Biochemist: Which surface of the bacterial ribonuclease VapC does this antibody Fv cover?

Target: MRRIFLDTSYLQALADERDDLHDRAVAVSESNGFYGGVTTEMVLTELLNALSNRGEYLWQVAIEIVEALRDDPNIEIIPQTTDQFENAIKFYQQRLDKGYSLTDCASMLVMKEQGLWEIMTYDRHFTQEGFNALLRDN

Starting Fv: VH: QVQLQQSGPELVKPGASVKISCKASGYLSPFHYINWVKQRPGQGLEWIGRITPKYDKINYSEKFKGKATLTADKSSSTAYMHLSSLTSVDSAVYFCARHIYLLGSSRIFDYWGQGTSVTVSS VL: DILLTQSPAILSVSPGERVSLSCRASQSVNKYLHWYQQRTNGSPRPLIKYTNRLASGIPSRFSGSGSGTDFTLNINSVESEDIADYFCQQVASEPITFGAGTKLELK

Here is the predicted structure of the unmutated complex.
């Protein structure tokens, strides 16, 4: 089964109809057919934090996204561990000139470990590291 | 909490048309489908089709093409089903139901309307 | 279209009995099979999601099992409030289809 990493920019775009990427996020989701997904607790934390102070509607939508991901047997949510955090910090330090977030670094390491190269994101940082950022392509 | 409120019962003559509404309230995610389901007495459930209100994307069960027309009004959070050329086999309870389309495979109908009874009598 | 065949059509039981309801698919639906409960004059509600995941607010006496083409809904100890119609639904492919249902009634 094709497995795709789900990034914060994608989930946030789905949640918020006013997001410039909303229509593209929906279209890409529908065009890829049946697939599995991988994400991390760090990504979900970032989503919930990003939408926590933008009104009750987006707060509820963010919760609904997290619950839907947890409910789907084809979605793997990688739990947070000390080793992942420390390895992400090491990678973050190795890429100081790139401006990657710690979440980006953690996601890239999970993708490498899982053998994933496709990701639902618009973030060019992933293309800089050789991943296929699906929200940047039609 | 999401709620789906449907329009009231319809009693109509053969050959007539009806339009059933399904108004959504509560915290509706923008990535959802509204589905329509038919239930005749003593029979199971038949899926009629679904609409994505945001994009007016519609999928019909082949059996209901030409019978049902789905529309939506995003500004009022209301989906509609128009049933045409009614005959006795169209007498049923019609439900609207929601599912979210996060990853294309998740299609649990988590919220249902109360149902709309349509009776076609001569 | 994927045909879902439920058996039995009607099941009469006494309170406290364990029951098993069958749903068979005409082709594999993997784990993409849901169960719904519909009480008299009510709307269907989710009971079991993805073959074996209990829906929110559903008592633990309900469970589901199976995969592929053969699925079972179990009620460990039937209570009077469980009198309802039970439907399976496949969501593996469109058109989405439902079984004809099993009517559970008390003796």
């Amino acid at each position: 089964m094709r497995r795709i990493f789900l990034d914060t920019s994608y989930l946030q775009a789905l949640a918020d109809e006013r997001d410039d990427l909303h229509d593209r996020a929906v279209a890409v989701s529908e065009s890829n057919g049946f697939y599995g997904g991988v994400t991390t607790e760090m990504v979900l934390t970032e989503l919930l934090n990003a939408l926590s102070n933008r009104g009750e509607y987006l707060w509820q939508v963010a919760i609904e996204i997290v619950e839907a991901l947890r409910d789907d047997p084809n979605i793997e949510i990688i739990p947070q561990t000390t080793d992942q955090f420390e390895n992400a910090i090491k990678f973050y330090q190795q890429r100081l000139d790139k401006g990657y977030s710690l979440t980006d670094c953690a996601s890239m390491l999970v993708m490498k470990e899982q053998g994933l190269w496709e990701i639902m994101t618009y973030d060019r940082h992933f293309t800089q590291e050789g991943f296929n950022a699906l929200l940047r392509d039609n | 909490q999401v709620q789906l409120q449907q329009s009231g019962p319809e009693l109509v003559k053969p050959g007539a048309s009806v339009k059933i509404s399904c108004k959504a309230s509560g915290y509706l995610s923008p990535f959802h489908y509204i589905n329509w389901v038919k239930q005749r007495p003593g029979q199971g459930l038949e899926w009629i089709g679904r609409i994505t209100p945001k994009y007016d994307k519609i999928n019909y069960s082949e059996k209901f093409k030409g019978k049902a027309t789905l529309t939506a009004d995003k500004s009022s959070s209301t989906a509609y089903m128009h049933l045409s050329s009614l005959t006795s086999v169209d007498s049923a309870v019609y439900f609207c139901a929601r599912h979210i389309y996060l990853l294309g495979s998740s299609r649990i109908f988590d919220y249902w309307g109360q149902g709309t009874s349509v009776t076609v009598s001569s | 279209d994927i045909l879902l065949t439920q058996s039995p059509a009607i099941l009469s039981v006494s309170p406290g009995e364990r029951v098993s309801l069958s749903c068979r698919a005409s082709q594999s639906v993997n784990k993409y099979l849901h169960w719904y409960q519909q009480r008299t004059n009510g709307s269907p509600r989710p009971l079991i999601k993805y073959t074996n995941r209990l829906a929110s607010g559903i008592p633990s006496r309900f469970s589901g099992s199976g995969s592929g083409t053969d699925f079972t809904l179990n009620i460990n100890s039937v209570e009077s409030e469980d009198i309802a119609d039970y439907f399976c639904q496949q969501v593996a492919s469109e058109p989405i289809t439902f079984g004809a249902g099993t009517k559970l009634e008390l003796k």

Structural biologist: A largely helical face and its adjoining loops. Every structure and binding outcome here is predicted from a model, not measured. HC and LC mark the antibody's heavy and light chains, each numbered sequentially; unprefixed residues belong to VapC.

Biochemist: HC P30 touches A15, E17, H22 and V61, and LC Y50 lies against D71, D72 and P73. Is HC P30->I with LC Y50->N a gain or a loss?

Structural biologist: A large predicted loss. No reliable binding arrangement emerges, so contacts cannot explain it.

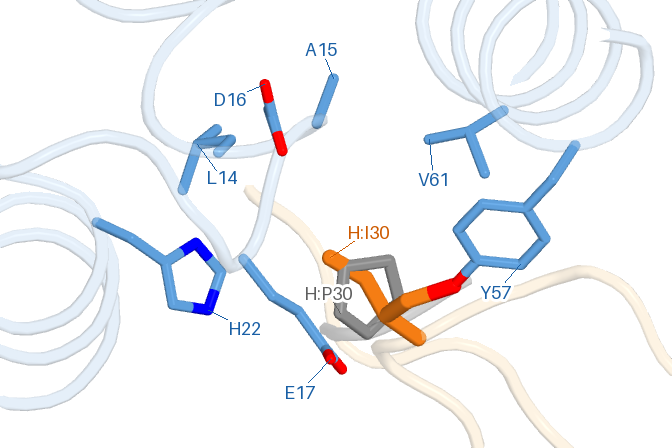
HC P30->I near E17, H22 and V61, with the old side chain gray, the new orange and target residues blue. The close-ups each come from a single predicted structure, whose polar contacts are dashed; a bond that most other predictions lack is treated as absent in the text.

Biochemist: HC Y27 touches Y57 and Q60; HC L103 touches L6, L69 and I75. Do HC Y27->D and HC L103->E improve affinity?

Structural biologist: No, predicted affinity is poorer. The aspartate keeps only Y57, while the glutamate meets Y35 and I75 near D72, which probably repels it.

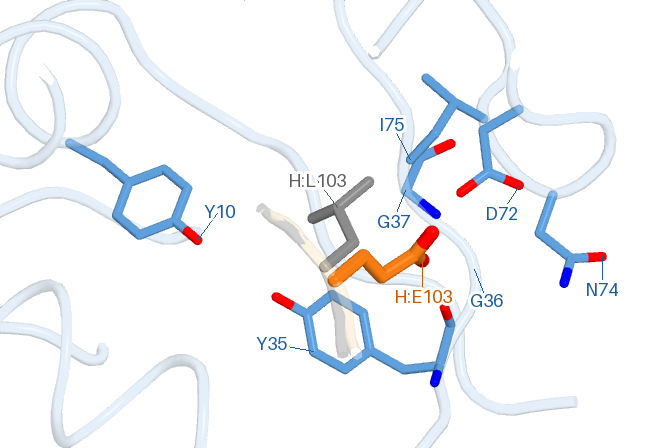
HC L103->E near Y35, D72 and I75.

Biochemist: HC S29 hydrogen-bonds to E64; HC K54 grazes E17, H22 and D23. Do HC S29->I and HC K54->V improve complementarity?

Structural biologist: No, modelled binding is about unchanged. Isoleucine rests against E64, perhaps offsetting the lost bond.

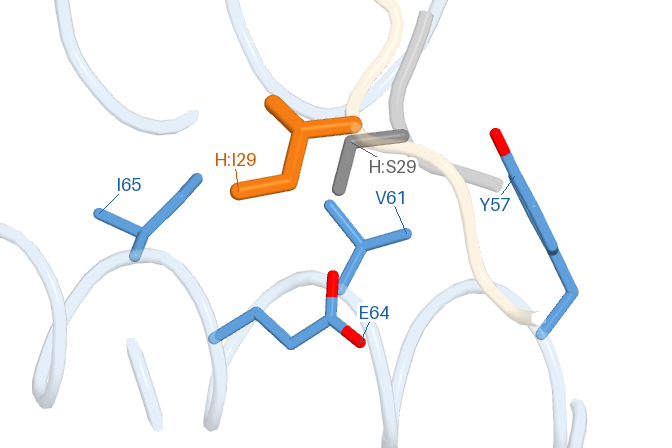
HC S29->I near V61 and E64.

Biochemist: HC G104 has no steady contact. Does HC G104->V enhance binding, together with LC Y50->L beside D71 to P73?

Structural biologist: No, predicted binding falls sharply, with no dependable placement. Crowding by valine or loss of the aromatic ring might be responsible.

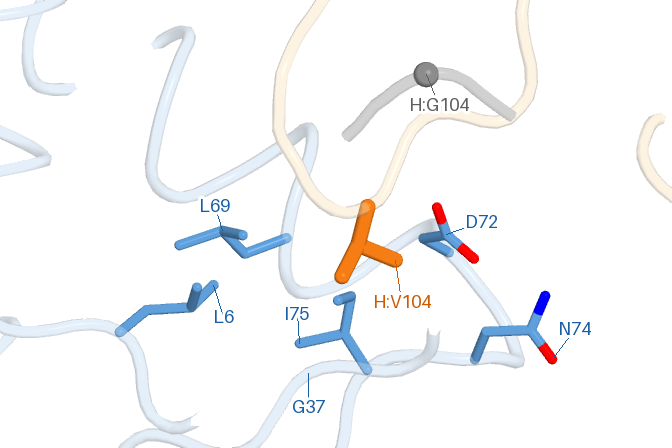
HC G104->V, overlaid on the parent's pose, near L69, D72 and I75.

Biochemist: HC R98 forms a salt bridge with E64. What is the net effect of HC R98->Y plus LC Y50->H, again beside D71 to P73?

Structural biologist: Essentially none is predicted. That bridge goes, but histidine keeps P73 and bonds to the D71 backbone, while HC R107 pairs with D71, possibly compensating.

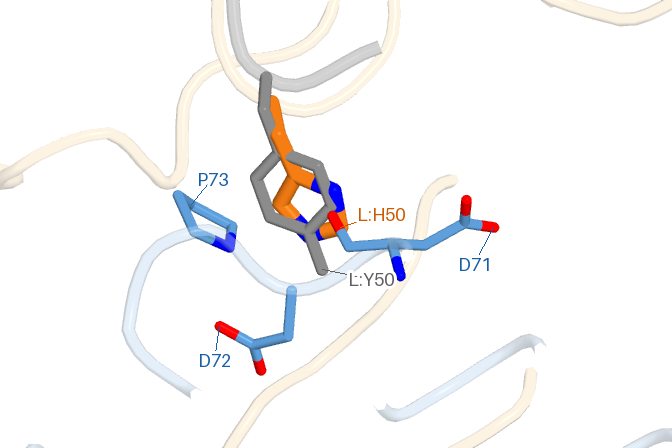
LC Y50->H near D71, D72 and P73.

Biochemist: HC H32 has no steady partner; HC S105 touches F34 and hydrogen-bonds to D72. Is HC H32->N with HC S105->R a gain or a loss?

Structural biologist: A large predicted gain, making this the parent sequence. Arginine forms a salt bridge with D72 and bonds to the Y35 backbone, while HC R107 and LC N30 gain contacts. Arginine's reach and charge probably help, since the asparagine finds no partner, but neither substitution is isolated.

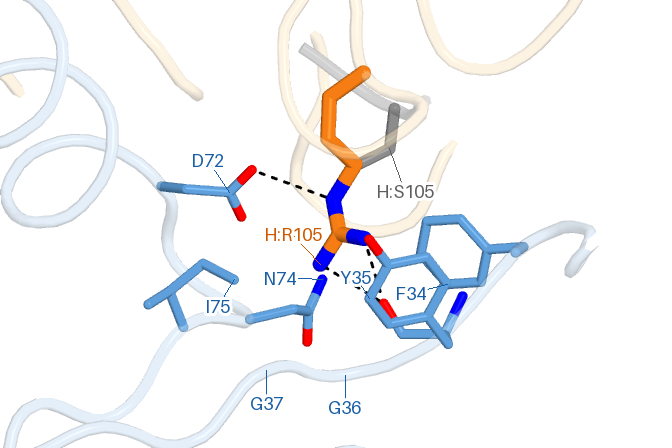
HC S105->R near F34, Y35 and D72.

Biochemist: Now HC K54 pairs with D23, and HC L103 touches Y10, L69 and Y35. Do HC K54->A and HC L103->N give better affinity?

Structural biologist: No, expected affinity is poorer. Asparagine holds Y35 but loses Y10 and L69, and alanine loses the salt bridge. Either loss could matter.

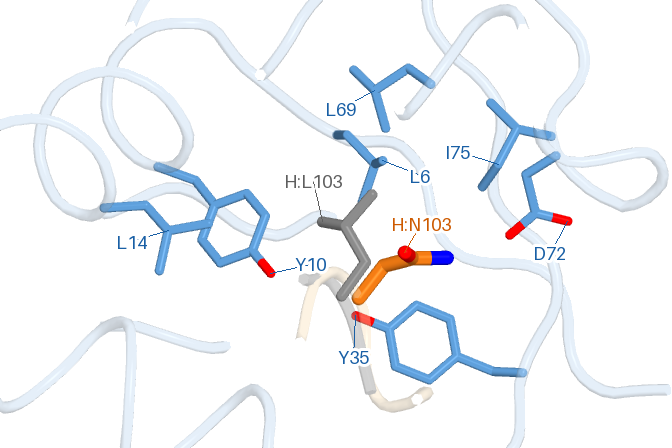
HC L103->N near Y10, Y35 and L69.

Biochemist: HC Y27, HC S29 and HC I100 all contact E64, the tyrosine also covering Y57, Q60 and V61. Do HC Y27->E, HC S29->R and HC I100->K improve the fit?

Structural biologist: No, modelled binding worsens. Both new bases pair with E64, but glutamate only brushes Y57. The salt bridges apparently cannot replace the ring's broad packing.

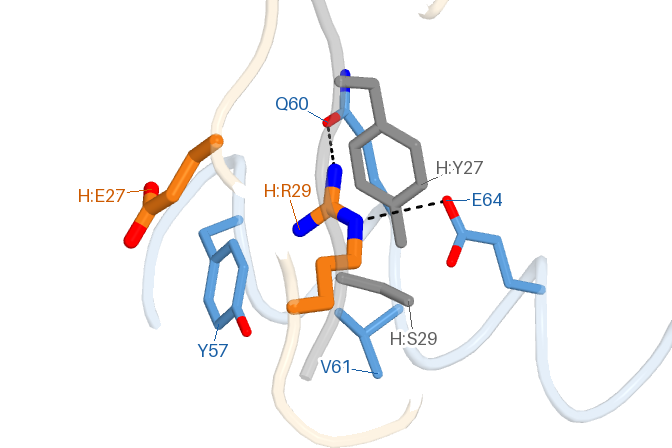
HC Y27->E and HC S29->R near Y57 and E64, with the parent overlaid on the new pose.

Biochemist: HC S29 bonds to E64, HC P30 touches Y57 and V61, and LC Y50 covers D71 to P73. Do HC S29->G, HC P30->K and LC Y50->W enhance binding?

Structural biologist: No, predicted binding declines, although lysine pairs with E17 and tryptophan bonds to D71. Contact with E64 thins, and adding glycine while removing proline may loosen the loop.

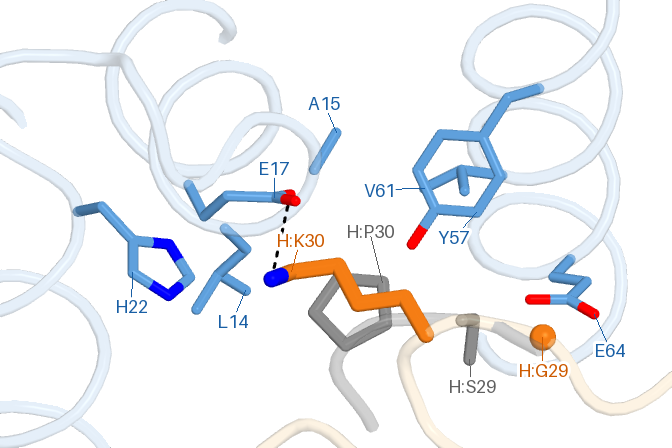
HC P30->K and HC S29->G near E17, V61 and E64.

Biochemist: What is the net effect of HC K54->F and HC L103->S, replacing the lysine on D23 and the leucine on Y10 and L69?

Structural biologist: A large computed loss. Phenylalanine meets E17, serine scarcely reaches anything, and HC R105 loses Y35 and D72. The leucine may help position its loop.

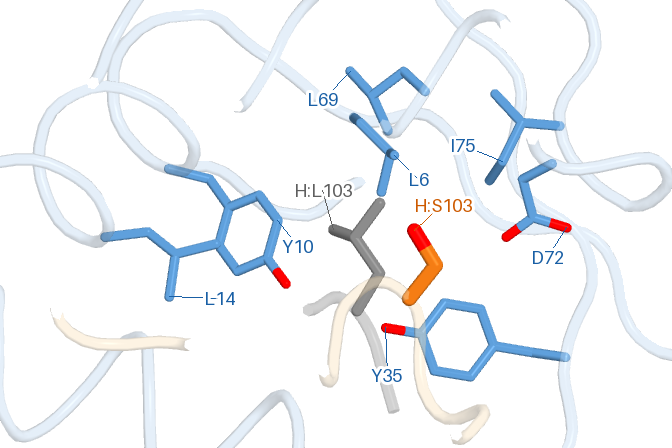
HC L103->S near Y10, Y35 and L69.

Biochemist: HC R105 holds Y35 and D72; LC R53 pairs with D71. Is HC R105->Q with LC R53->K a gain or a loss?

Structural biologist: A predicted loss. Glutamine merely skims F34 and D72, and lysine touches D71 without a salt bridge. Losing the charge beside D72 is the likelier cause.

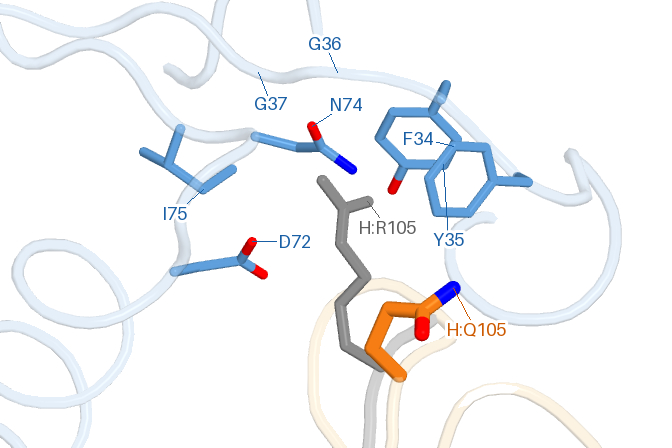
HC R105->Q near F34, Y35 and D72.

Biochemist: Does affinity improve when HC R105->Q, at that same site, accompanies HC L103->G, beside Y10 and L69?

Structural biologist: No, predicted affinity is far poorer. Glycine makes little contact and glutamine rests on F34, so the loop seems to lose both its hydrophobic and charged anchors.

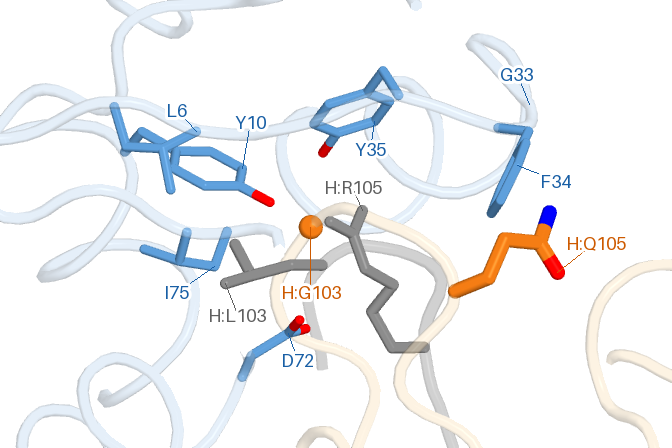
HC R105->Q and HC L103->G near Y10, F34 and D72.

Biochemist: HC L28 grazes Y57, HC Y55 now lacks a steady partner, and LC R53 pairs with D71. Do HC L28->I, HC Y55->D and LC R53->K improve complementarity?

Structural biologist: Yes, modelled binding improves, and this mutant becomes the parent sequence. The isoleucine's backbone bonds to Y57, and HC K54 gains contacts with E17 and H22. Aspartate has no partner and LC K53 lacks the D71 bridge, so the benefit may come from subtle loop adjustments.

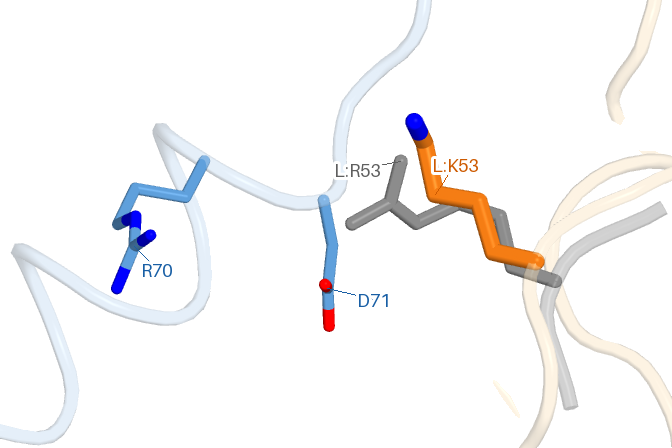
LC R53->K near R70 and D71.

Biochemist: HC K54 holds E17 and H22; HC R105 holds Y35 and D72. Do HC K54->E and HC R105->G enhance binding?

Structural biologist: No, predicted binding drops greatly, and the antibody shifts. Glutamate sits near E17 and D23, probably repelled, while glycine hardly reaches D72.

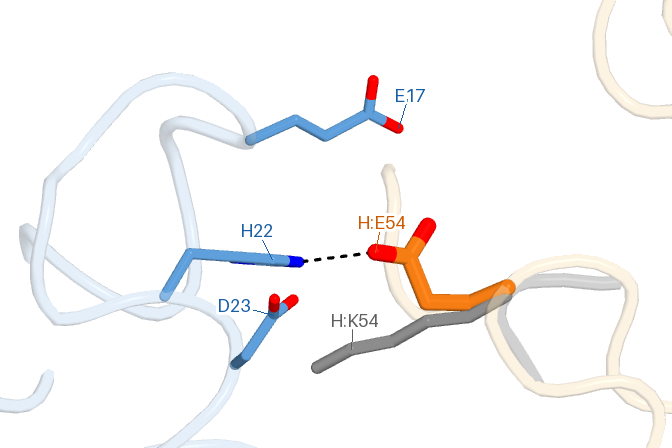
HC K54->E near E17, H22 and D23, with the parent overlaid on the new pose.

Biochemist: HC R107 touches A68 and pairs with D71; LC A92 has no steady contact. What is the net effect of HC R107->M and LC A92->F?

Structural biologist: A predicted gain, giving a new parent sequence. Methionine keeps A68 and phenylalanine reaches F34. The added nonpolar contact plausibly outweighs the lost bridge.

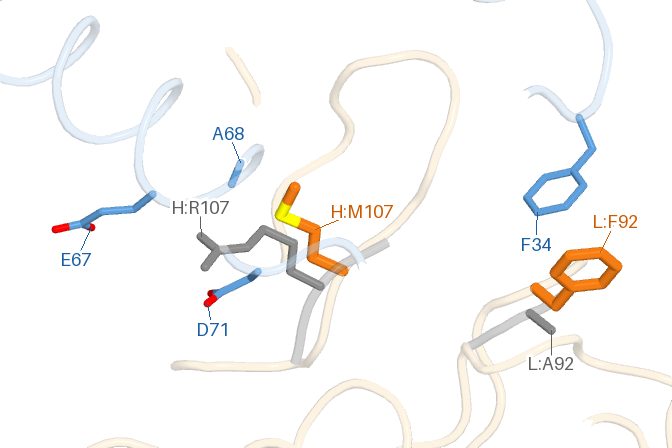
HC R107->M and LC A92->F near F34, A68 and D71.

Biochemist: HC L102 touches I65, and LC F92 touches F34. Is HC L102->Y with LC F92->M a gain or a loss?

Structural biologist: A computed loss. Methionine retains F34 and tyrosine adds L14, A68 and L69, but HC L103 loses L69 and its Y35 bond. The bulkier ring may displace its neighbour.

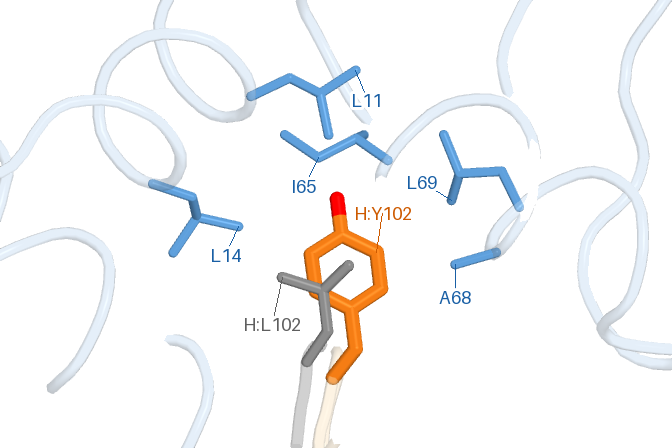
HC L102->Y near L14, I65 and L69.

Biochemist: HC R105 holds F34, Y35 and D72, HC M107 touches A68, and LC Y32 contacts F34 and D72 to N74. Do HC R105->I, HC M107->F and LC Y32->R give better affinity?

Structural biologist: No, expected affinity is far poorer. Phenylalanine keeps A68, but isoleucine meets D72 without charge pairing and the new arginine makes only glancing contact. Dismantling the polar network around D72 probably explains it.

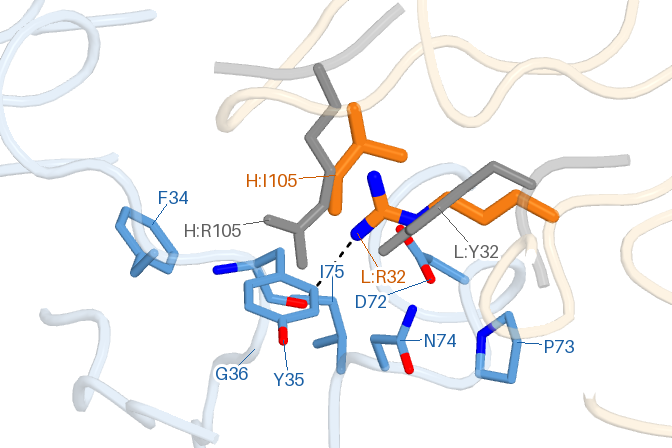
LC Y32->R and HC R105->I near F34, D72 and N74.

Biochemist: Which design comes out best?

Structural biologist: The one carrying HC L28->I, HC H32->N, HC Y55->D, HC S105->R, HC R107->M, LC R53->K and LC A92->F, predicted to bind far better than the start.

Final Fv: VH: QVQLQQSGPELVKPGASVKISCKASGYISPFNYINWVKQRPGQGLEWIGRITPKDDKINYSEKFKGKATLTADKSSSTAYMHLSSLTSVDSAVYFCARHIYLLGRSMIFDYWGQGTSVTVSS VL: DILLTQSPAILSVSPGERVSLSCRASQSVNKYLHWYQQRTNGSPRPLIKYTNKLASGIPSRFSGSGSGTDFTLNINSVESEDIADYFCQQVFSEPITFGAGTKLELK

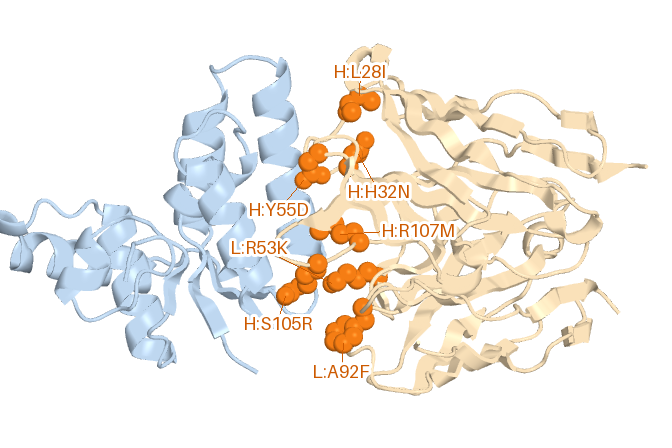
The final complex, with VapC pale blue, the antibody pale orange and substituted side chains as orange spheres.

Biochemist: So what does VapC want from a binder?

Structural biologist: Substitutions come in groups, so individual roles are inferred. The predictions favor leucine at HC 103 against Y10 and L69, and arginine at HC 105 reaching Y35 and D72. Around them, they favor aromatic rings: HC Y27 along Y57 to E64, LC Y32 and LC Y50 around P73, and LC F92 on F34. Histidine seems tolerable at LC 50, lysine at HC 54 suits E17, and methionine at HC 107 suffices for A68.

They disfavor acids facing E17, E64 or D72, small or polar residues at HC 103, uncharged ones at HC 105, and possibly extra bulk at HC 102 or replacing HC P30. Additional salt bridges do not reliably improve predicted binding when existing packing is sacrificed.